Our target is a DUF2380 domain-containing protein from Corallococcus, possibly one domain of a longer chain. Target sequence: MPSEVKRQKAMEEWAKRPKERHHIFPQAFKNHFDAKLIDIHQYVIAIDADLHRRIHRGAGGGPWNQDWQIFIDDQGQRGSREQHFDYASLMIQKYGLFGLTMTYWQQVDLAPIPVGD

The site is mostly greasy, with charge along one edge. One helix supplies R81, E82, F85, D86, S89, L90, I92 and Q93. Around it lie F98, T101, M102, Y104 and W105, plus Y43 and I45 from a neighboring stretch. So a binder meets aromatic and aliphatic surface, a charged rim, and a polar amide at Q93.

The binder is a nanobody, a single antibody domain that reaches its target mainly through three loops, CDR1, CDR2 and CDR3. I number both chains sequentially from the first residue shown. Starting binder: QVQLVESGGGLVQAGGSLRLSCAASGRTYIILFMGWFRQAPGKERESVAAIMWVGGDTHYADSVKGRFTISRDNSKNTVYLQMNSLKPEDTAVYYCAAFTIESLVKGGGNAYWGQGTQVTVSS

The two are predicted to dock like this:
């Protein structure tokens, strides 16, 4: 199948690229997320190292942290836990992590999740 | 916990159309994206289409691109697969799946799956 060959090739290229750990909910705001019952260490993903450096480049932990600061200052103090996950999803899309997510989606195990796993 | 219910499957002649629905309920705020997968008898389950839960970006398998359209109704927490120009090789059980931020973190373990709906395309 041509799409299966494309998927396998994409997975091979992804595997070769350098990766860095990325906290979806930044460590800089850990106390805020704790108050929302969000354990930030449960939401760490491996992303492309060049992308990770780009989204953290500059003052204040870079654009990623600056956007979270704006959300927290504007809505996050009174915002629900659900609103924080919605914002995390928007951040993933804004910074192009969706492309890596879709590569991950193509790699997702299609077997049902076992009970108790 | 996320619950998914598929509907809209059935028997259709080649060249025809069907629309599948997948209604999500429960903790839907943890969903990052949803997708449709299919499994024909004797074959491995394969990806068909995906849509981001927020923002709505879409992706398709090459085999269905141009014929199938995935979409979302924000007000109903429901994702649709419009299947046009159906072919006998599209015959399969179609499954809806929800992938969460936790699915990303754990590297592919924690998708939520619907029960499946049969699509049969006769020649």
């Amino acid at each position: 199948m041509p799409s299966e060959v494309k998927r396998q090739k994409a997975m091979e290229e992804w595997a070769k690229r350098p990766k860095e750990r990325h906290h979806i909910f930044p460590q800089a705001f850990k106390n805020h997320f704790d108050a929302k019952l969000i354990d930030i260490h449960q939401y760490v993903i491996a992303i492309d190292a060049d992308l990770h450096r780009r989204i953290h480049r500059g003052a204040g932990g870079g654009p990623w942290n600056q956007d979270w600061q704006i959300f927290i200052d504007d809505q996050g103090q009174r915002g629900s836990r659900e609103q924080h996950f919605d914002y995390a999803s928007l951040m993933i899309q804004k910074y192009g992590l969706f492309g890596l997510t879709m590569t991950y989606w193509q790699q997702v195990d299609l077997a049902p999740i076992p009970v108790g796993d | 916990q996320v619950q998914l219910v598929e509907s809209g499957g059935g028997l259709v002649q080649a060249g025809g159309s069907l629309r599948l629905s997948c209604a999500a309920s429960g903790r839907t705020y943890i969903i990052l994206f949803m997708g449709w997968f299919r499994q024909a008898p004797g074959k491995e389950r394969e990806s068909v289409a995906a849509i981001m839960w927020v923002g709505g970006d879409t992706h398709y398998a090459d085999s269905v691109k141009g014929r199938f359209t995935i979409s979302r109704d924000n007000s109903k927490n429901t994702v649709y697969l419009q299947m046009n120009s159906l072919k006998p090789e599209d015959t399969a059980v179609y499954y809806c799946a929800a992938f969460t931020i936790e699915s990303l973190v754990k590297g592919g373990g924690n998708a939520y799956w619907g029960q499946g709906t049969q699509v049969t395309v006769s020649s």

Everything I say about structure or binding comes from a prediction model; none of it has been measured at the bench.

We begin in CDR2 with the replacement G55Y. G55 has no side chain to offer, and makes only slight contact with the target's Q93. When G55Y is introduced into the running best, here the starting design, predicted binding to the target improves by a wide margin, so Y55 is carried forward. Y55 itself only grazes L90 and Q93. The pose shifts, though: the binder's M52 now reaches M102, and L104 trades T101 for I92. Y55's own contacts look too slight to explain so large a gain, and the shift may matter more.

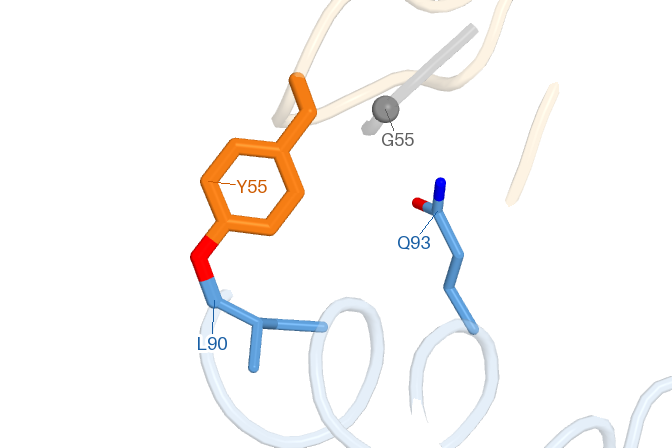
G55Y, with the old side chain in gray, the new one in orange, and the target's L90 and Q93 in blue. Each close-up shows one of several predicted models, with close polar atoms joined by dashes; the text counts only contacts that most of the models share.

The next round makes three replacements together: R27H in CDR1, with F99T and I101F in CDR3. R27 sits near the target's R81, like charge facing like. F99 rests on T101, and I101 nestles among Y43, F85 and I92. Consider R27H + F99T + I101F. Relative to the running best, the predicted affinity of this binder for the target is lowered, and heavily, so all three are dropped. H27 finds no lasting partner and T99 moves to W105, while F101 spreads over I24, Y43, F85, A88, S89 and I92. Elsewhere, I30 loses F85, M52 loses M102 and H59 loses W105. Perhaps the larger ring at 101 disturbs its neighbors, but the round can't separate the three.

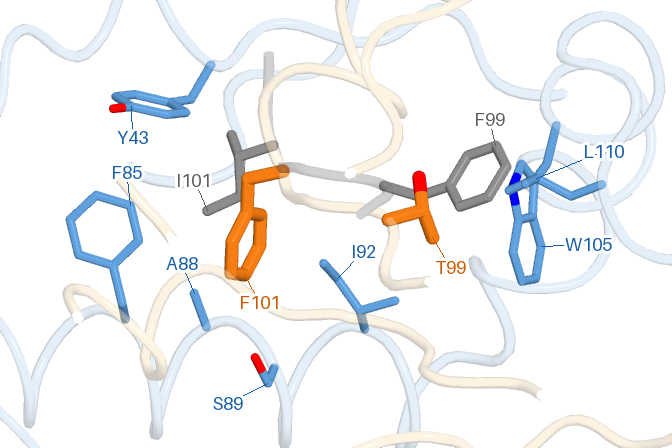
I101F and F99T, shown with the target's Y43, F85, A88, S89, I92, W105 and L110.

Back to CDR2, and Y55S. Y55 makes only glancing contact with L90 and Q93. Bearing the Y55S substitution, the binder is predicted to bind the target more strongly, a plain gain, and S55 joins the running best. S55 now hydrogen-bonds to Q93, while H59 gives up W105. A likely reason is that a short polar side chain suits the polar amide of Q93 better than a bulky ring does.

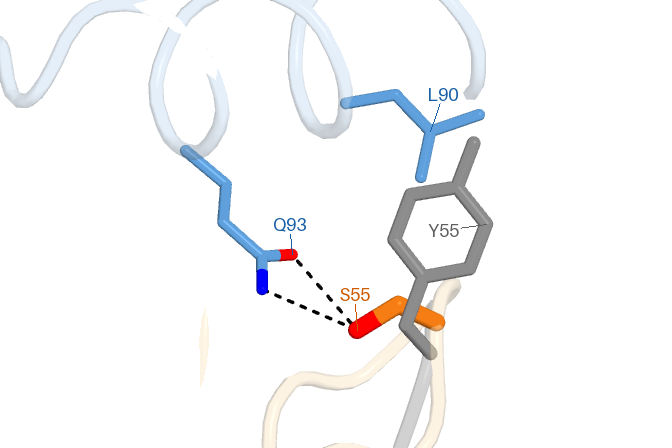
Y55S, shown with the target's L90 and Q93.

Now L32D in CDR1, with M52P and S55D in CDR2. L32 lies against S89, I92 and F98; M52 covers Q93, F98 and M102; S55 holds its hydrogen bond to Q93. When L32D + M52P + S55D is introduced into the running best, predicted binding to the target declines sharply, and the set is discarded. The model no longer settles on a trustworthy arrangement, so there are no new contacts to read. Putting a charge where L32 met greasy surface is a plausible cause, though the other two replacements may share the blame.

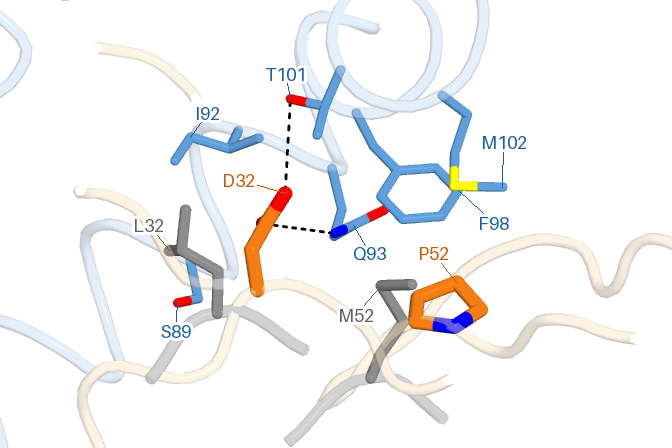
L32D and M52P, shown with the target's S89, I92, Q93, F98, T101 and M102.

Next is V54I, also in CDR2. V54 sits against D86 and L90 on the target's helix. Consider V54I. Relative to the running best, the predicted affinity of this binder for the target is lowered, and V54 stays. I54 touches the same two residues, so the contacts don't explain the loss. The extra carbon may simply be more than this spot holds comfortably.

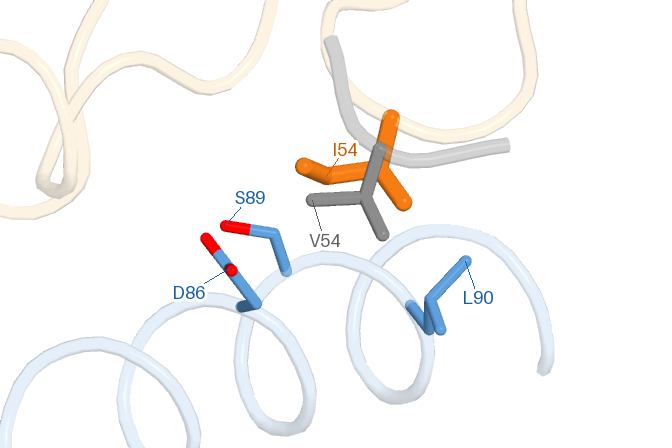
V54I, shown with the target's D86, S89 and L90.

This round combines Y29L and I31F in CDR1 with S55T in CDR2. Y29 hydrogen-bonds to R81 and leans on E82 and F85. I31 makes only slight contact with S89, and S55 hydrogen-bonds to Q93. Bearing the Y29L + I31F + S55T substitutions, the binder is predicted to bind the target less strongly, and none is kept. L29 rests on D86, F31 makes a hydrogen bond to Q93 through its own backbone, and T55 only brushes Q93. The pose moves: R27 gains a salt bridge with D86 and contact with E82, but L32 loses F98 and M52 loses Q93, while F37 swaps W105 for L110. Leucine's side chain can't replace tyrosine's hydrogen bond to R81, which may contribute, but the three effects remain tangled.

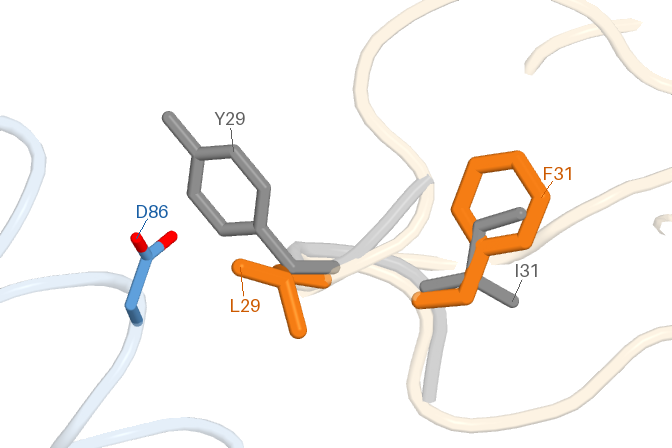
Y29L and I31F, with the old binder laid onto the new pose and the target's D86 shown.

Over to CDR3, for N110Y. N110 has no lasting contact with the target. When N110Y is introduced into the running best, predicted binding to the target holds about steady, so the running best is unchanged. Y110 finds no lasting partner either. The pose shifts, H59 gains W105 and F37 loses it. With no contact of its own, the new ring has little obvious way to help.

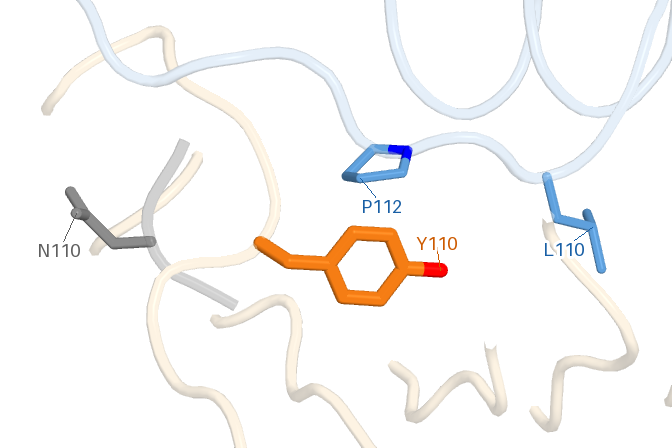
N110Y, shown with the target's L110 and P112.

Also in CDR3, S103D. S103 makes no lasting contact with the target. Consider S103D. Relative to the running best, the predicted affinity of this binder for the target is neither raised nor lowered to any real degree, and S103 stays for now. D103 lightly meets T101. The pose shifts, I30 loses F85, and I101 loses both Y43 and F85. Those losses might suggest a penalty, so the contacts don't account for the level result.

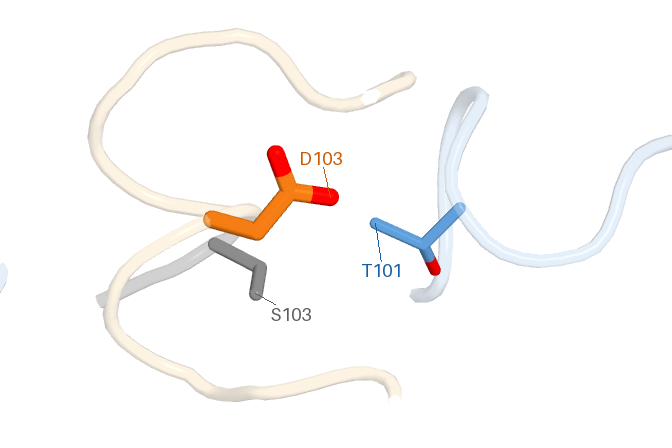
S103D, shown with the target's T101.

Three loops change at once here: F33S in CDR1, D57E in CDR2 and L104F in CDR3. F33 lies against F98, T101 and M102. D57 hydrogen-bonds to Q93, and L104 fills in among I45, I92 and F98. Bearing the F33S + D57E + L104F substitutions, the binder is predicted to bind the target much less strongly, and the set is dropped. S33 has no lasting contact, E57 keeps the bond to Q93, and F104 adds L97 and L110 to its old neighbors. M52 loses M102. Small, polar serine gives up F33's greasy contact, a reasonable suspect, but not one this round isolates.

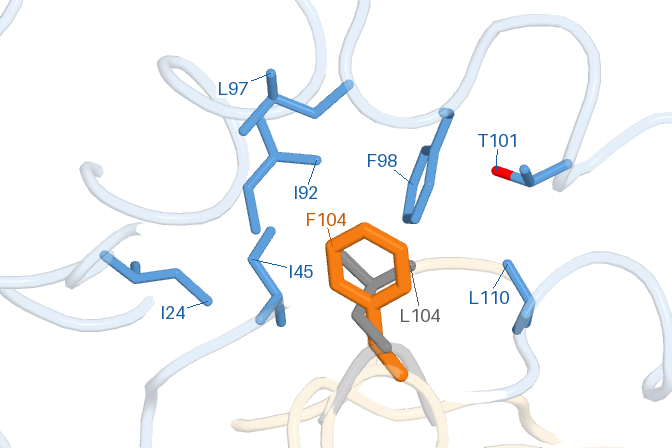
L104F, shown with the target's I24, I45, I92, L97, F98, T101 and L110.

We return to position 54 with V54Y. V54 still rests on D86 and L90. When V54Y is introduced into the running best, predicted binding to the target declines, and valine stays. Yet Y54 gains plenty: side-chain hydrogen bonds to D86 and to its backbone, contact with D86, S89 and L90, and a hydrogen bond from its own backbone to Q93. The costs lie elsewhere. Y29 loses its bond to R81, though it picks up D86 and a backbone bond to S89; D57 loses Q93; and I101 loses Y43, while H59 gains W105. The bulkier side chain may win its own contacts at its neighbors' expense.

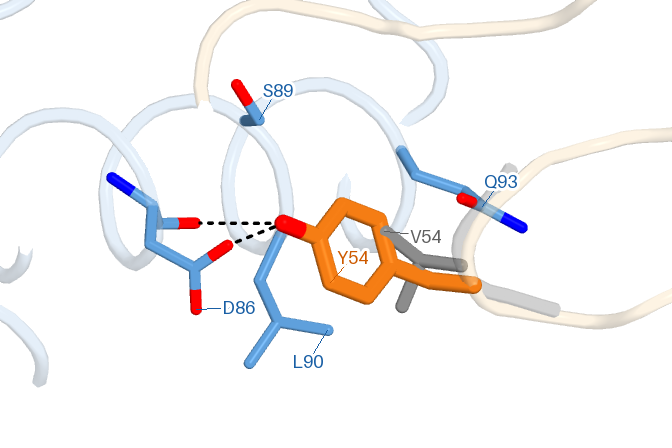
V54Y, with the old binder laid onto the new pose and the target's D86, S89, L90 and Q93 shown.

In CDR1, the replacement is L32F. L32 sits against S89, I92 and F98. Consider L32F. Relative to the running best, the predicted affinity of this binder for the target is lowered, and by a lot, so L32 remains. F32 touches the same three residues. Y29 gains contact with R81, and M52 loses M102. The contact list hardly explains so large a drop; perhaps the flat, bulkier ring fits poorly where leucine sat.

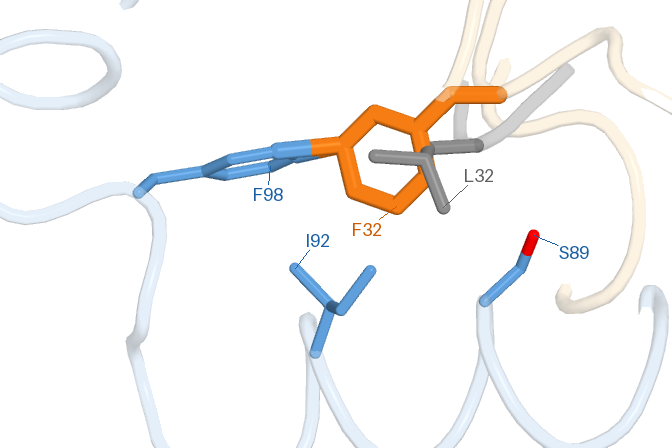
L32F, shown with the target's S89, I92 and F98.

Next come H59I, at the edge of CDR2, and S103D and N110Y in CDR3. H59 rests on M102, while S103 and N110 have no lasting target contact. Bearing the H59I + S103D + N110Y substitutions, the binder is predicted to bind the target more strongly, and all three are carried forward. I59 lies against W105 and Q106. Y110 now reaches T101 and Y104 and hydrogen-bonds to W105, while D103 still touches nothing lasting. I101 gains I24 and I92. S103D and N110Y were each about neutral alone, so the gain may come from H59I, perhaps because greasy isoleucine suits W105, or from the combination.

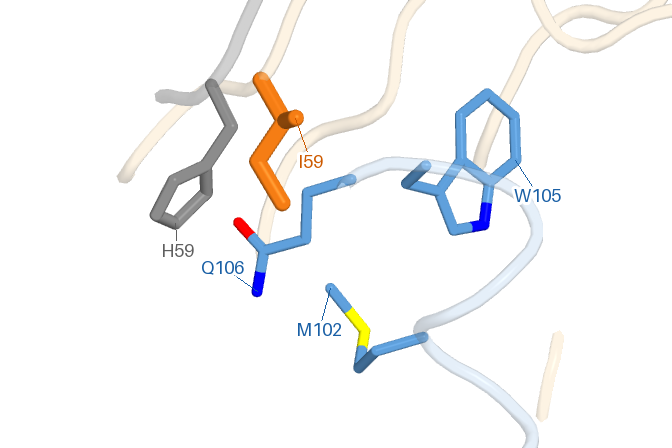
H59I, shown with the target's M102, W105 and Q106.

Staying in CDR3, we take V105Y. V105 sits against Y43 and I45. When V105Y is introduced into the running best, predicted binding to the target declines steeply, and V105 stays. Y105 keeps I45 but loses Y43. F99 gains Y104, while Y29 loses R81 and E82 and I30 loses F85. The likely reason is size: tyrosine seems too large for valine's place.

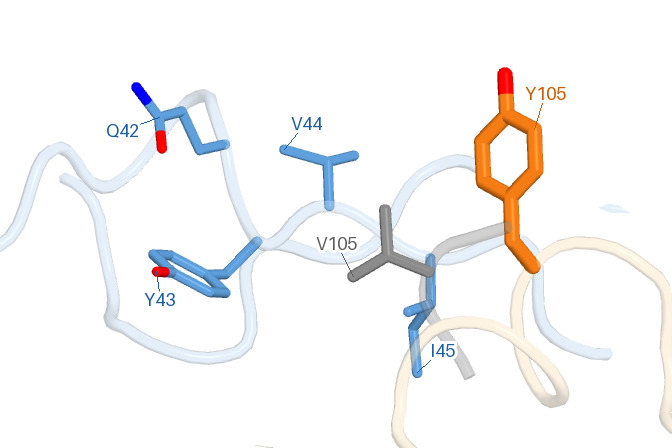
V105Y, shown with the target's Q42, Y43, V44 and I45.

This round joins R27K and F33L in CDR1 with F99L in CDR3. R27 again faces the like charge of R81. F33 lies against F98, T101 and M102, and F99 against T101. Consider R27K + F33L + F99L. Relative to the running best, the predicted affinity of this binder for the target is raised, and all three join the design. K27 has no lasting contact, L33 settles on M102 and W105, and L99 meets F98 and T101. L104 gains T101, and Y110 hydrogen-bonds to T101's backbone, though I101 loses I24 and I92. Both leucines keep greasy contact with less bulk, which may help, but no single replacement can claim the gain.

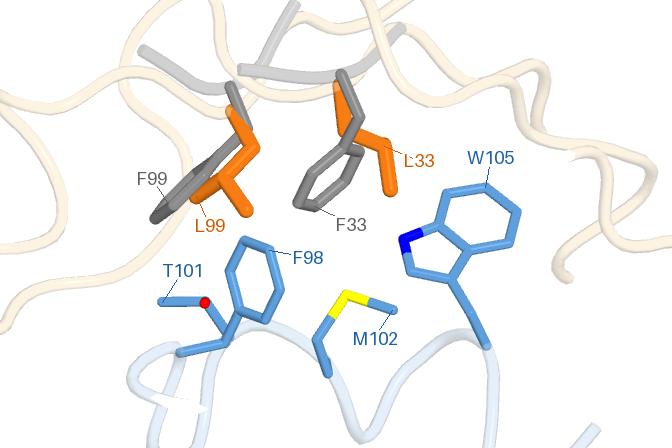
F33L and F99L, shown with the target's F98, T101, M102 and W105.

Position 54 again, now with V54F. V54 touches D86, S89 and L90. Bearing the V54F substitution, the binder is predicted to bind the target much less strongly, so valine is retained. F54 keeps D86 and S89 but loses L90. The pose shifts: L33 gains F98, but F37 loses Y104, and S47 loses both M1 and its hydrogen bond to Y104's backbone. The ring's bulk is a likely culprit.

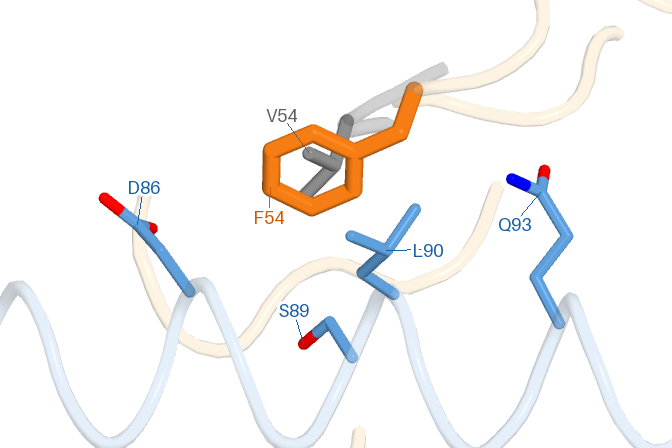
V54F, shown with the target's D86, S89, L90 and Q93.

At the same position, V54K. V54 has the same neighbors as before, D86, S89 and L90. When V54K is introduced into the running best, predicted binding to the target declines strongly, and V54 stays. K54 does form a salt bridge with D86, as opposite charges should, but it gives up S89 and L90. Nearby, L33 loses W105, and F37 loses Y104 and W105. The new charge pair apparently doesn't repay the lost greasy contact.

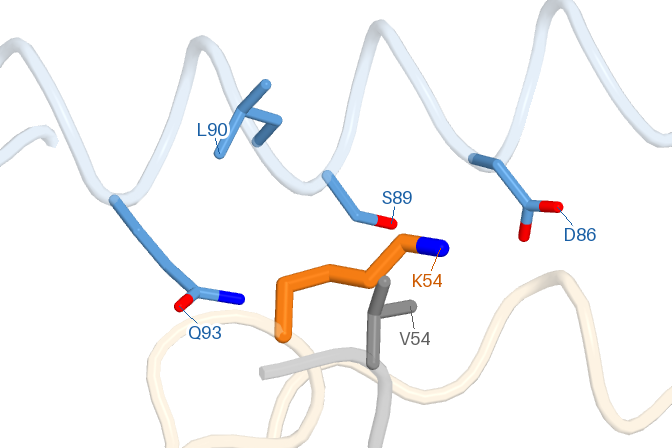
V54K, shown with the target's D86, S89, L90 and Q93.

L32F comes up again, this time against a running best with leucines at 33 and 99. L32 still rests on S89, I92 and F98. Consider L32F in this setting. Relative to the running best, the predicted affinity of this binder for the target is lowered, again by a large margin, and L32 stays. F32 keeps all three neighbors and adds Q93. S47 gains L110, L99 gains M102 and I101 gains I92, but L33 loses M102 and W105, and F37 loses Y104. The wider ring may push its surroundings out of place.

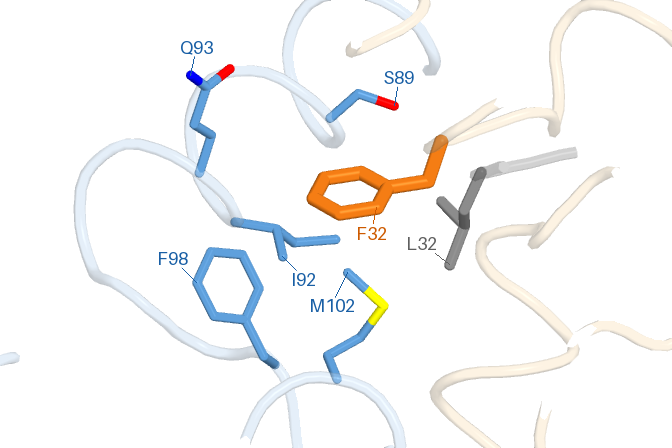
L32F, shown with the target's S89, I92, Q93, F98 and M102.

That leaves the design from the R27K + F33L + F99L round as the overall best, predicted to bind far more strongly than the starting binder. Against that start it carries R27K, F33L, G55S, H59I, S103D, F99L and N110Y. Best design: QVQLVESGGGLVQAGGSLRLSCAASGKTYIILLMGWFRQAPGKERESVAAIMWVSGDTIYADSVKGRFTISRDNSKNTVYLQMNSLKPEDTAVYYCAALTIEDLVKGGGYAYWGQGTQVTVSS

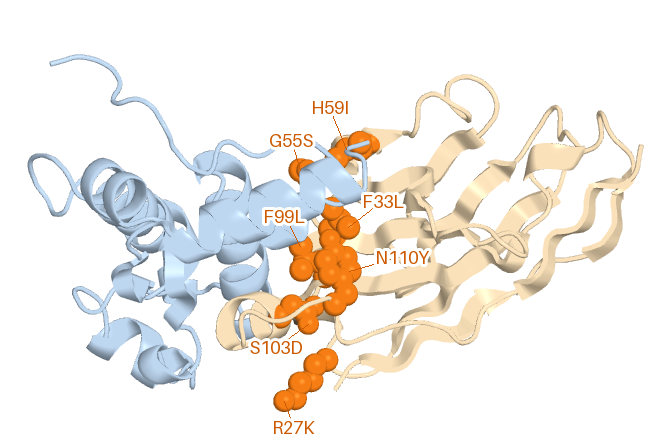
The whole complex, with the target in pale blue, the binder in pale orange, and the side chains that differ from the starting design as orange spheres.

So what does this target want from a binder? The predictions favor a compact, greasy center with a few well-placed polar contacts.

Position 54 wants valine: isoleucine, tyrosine, phenylalanine and lysine all lose there, even when they gain bonds to D86. Position 32 wants leucine, since phenylalanine fails in two backgrounds; aspartate appears only in a losing combination. V105 is favored over tyrosine. The shared lesson is that more contact on paper needn't mean a better predicted fit.

Position 55 favors a small polar residue, with serine ahead of tyrosine and tyrosine ahead of glycine. Threonine and aspartate lose there, but only in company. D57 also bonds to Q93 and seems worth keeping.

Around W105, M102 and T101, the predictions favor greasy side chains: leucine at 33 and 99, isoleucine at 59, and tyrosine at 110, which adds hydrogen bonds. These gains came in groups, so their individual shares are unknown, and Y110 did nothing useful alone. Y29, M52, I101 and L104 also make key contacts, and replacing them appears only in losing combinations, so keeping them is the cautious choice.

What to avoid is bulk at 32, 54 and 105, and probably charge in the greasy center. At the rim, a positive residue at 27 gains little from facing R81, and E44 sits near the target's E4, like charge by like charge. No round tests E44, so that one remains an open question.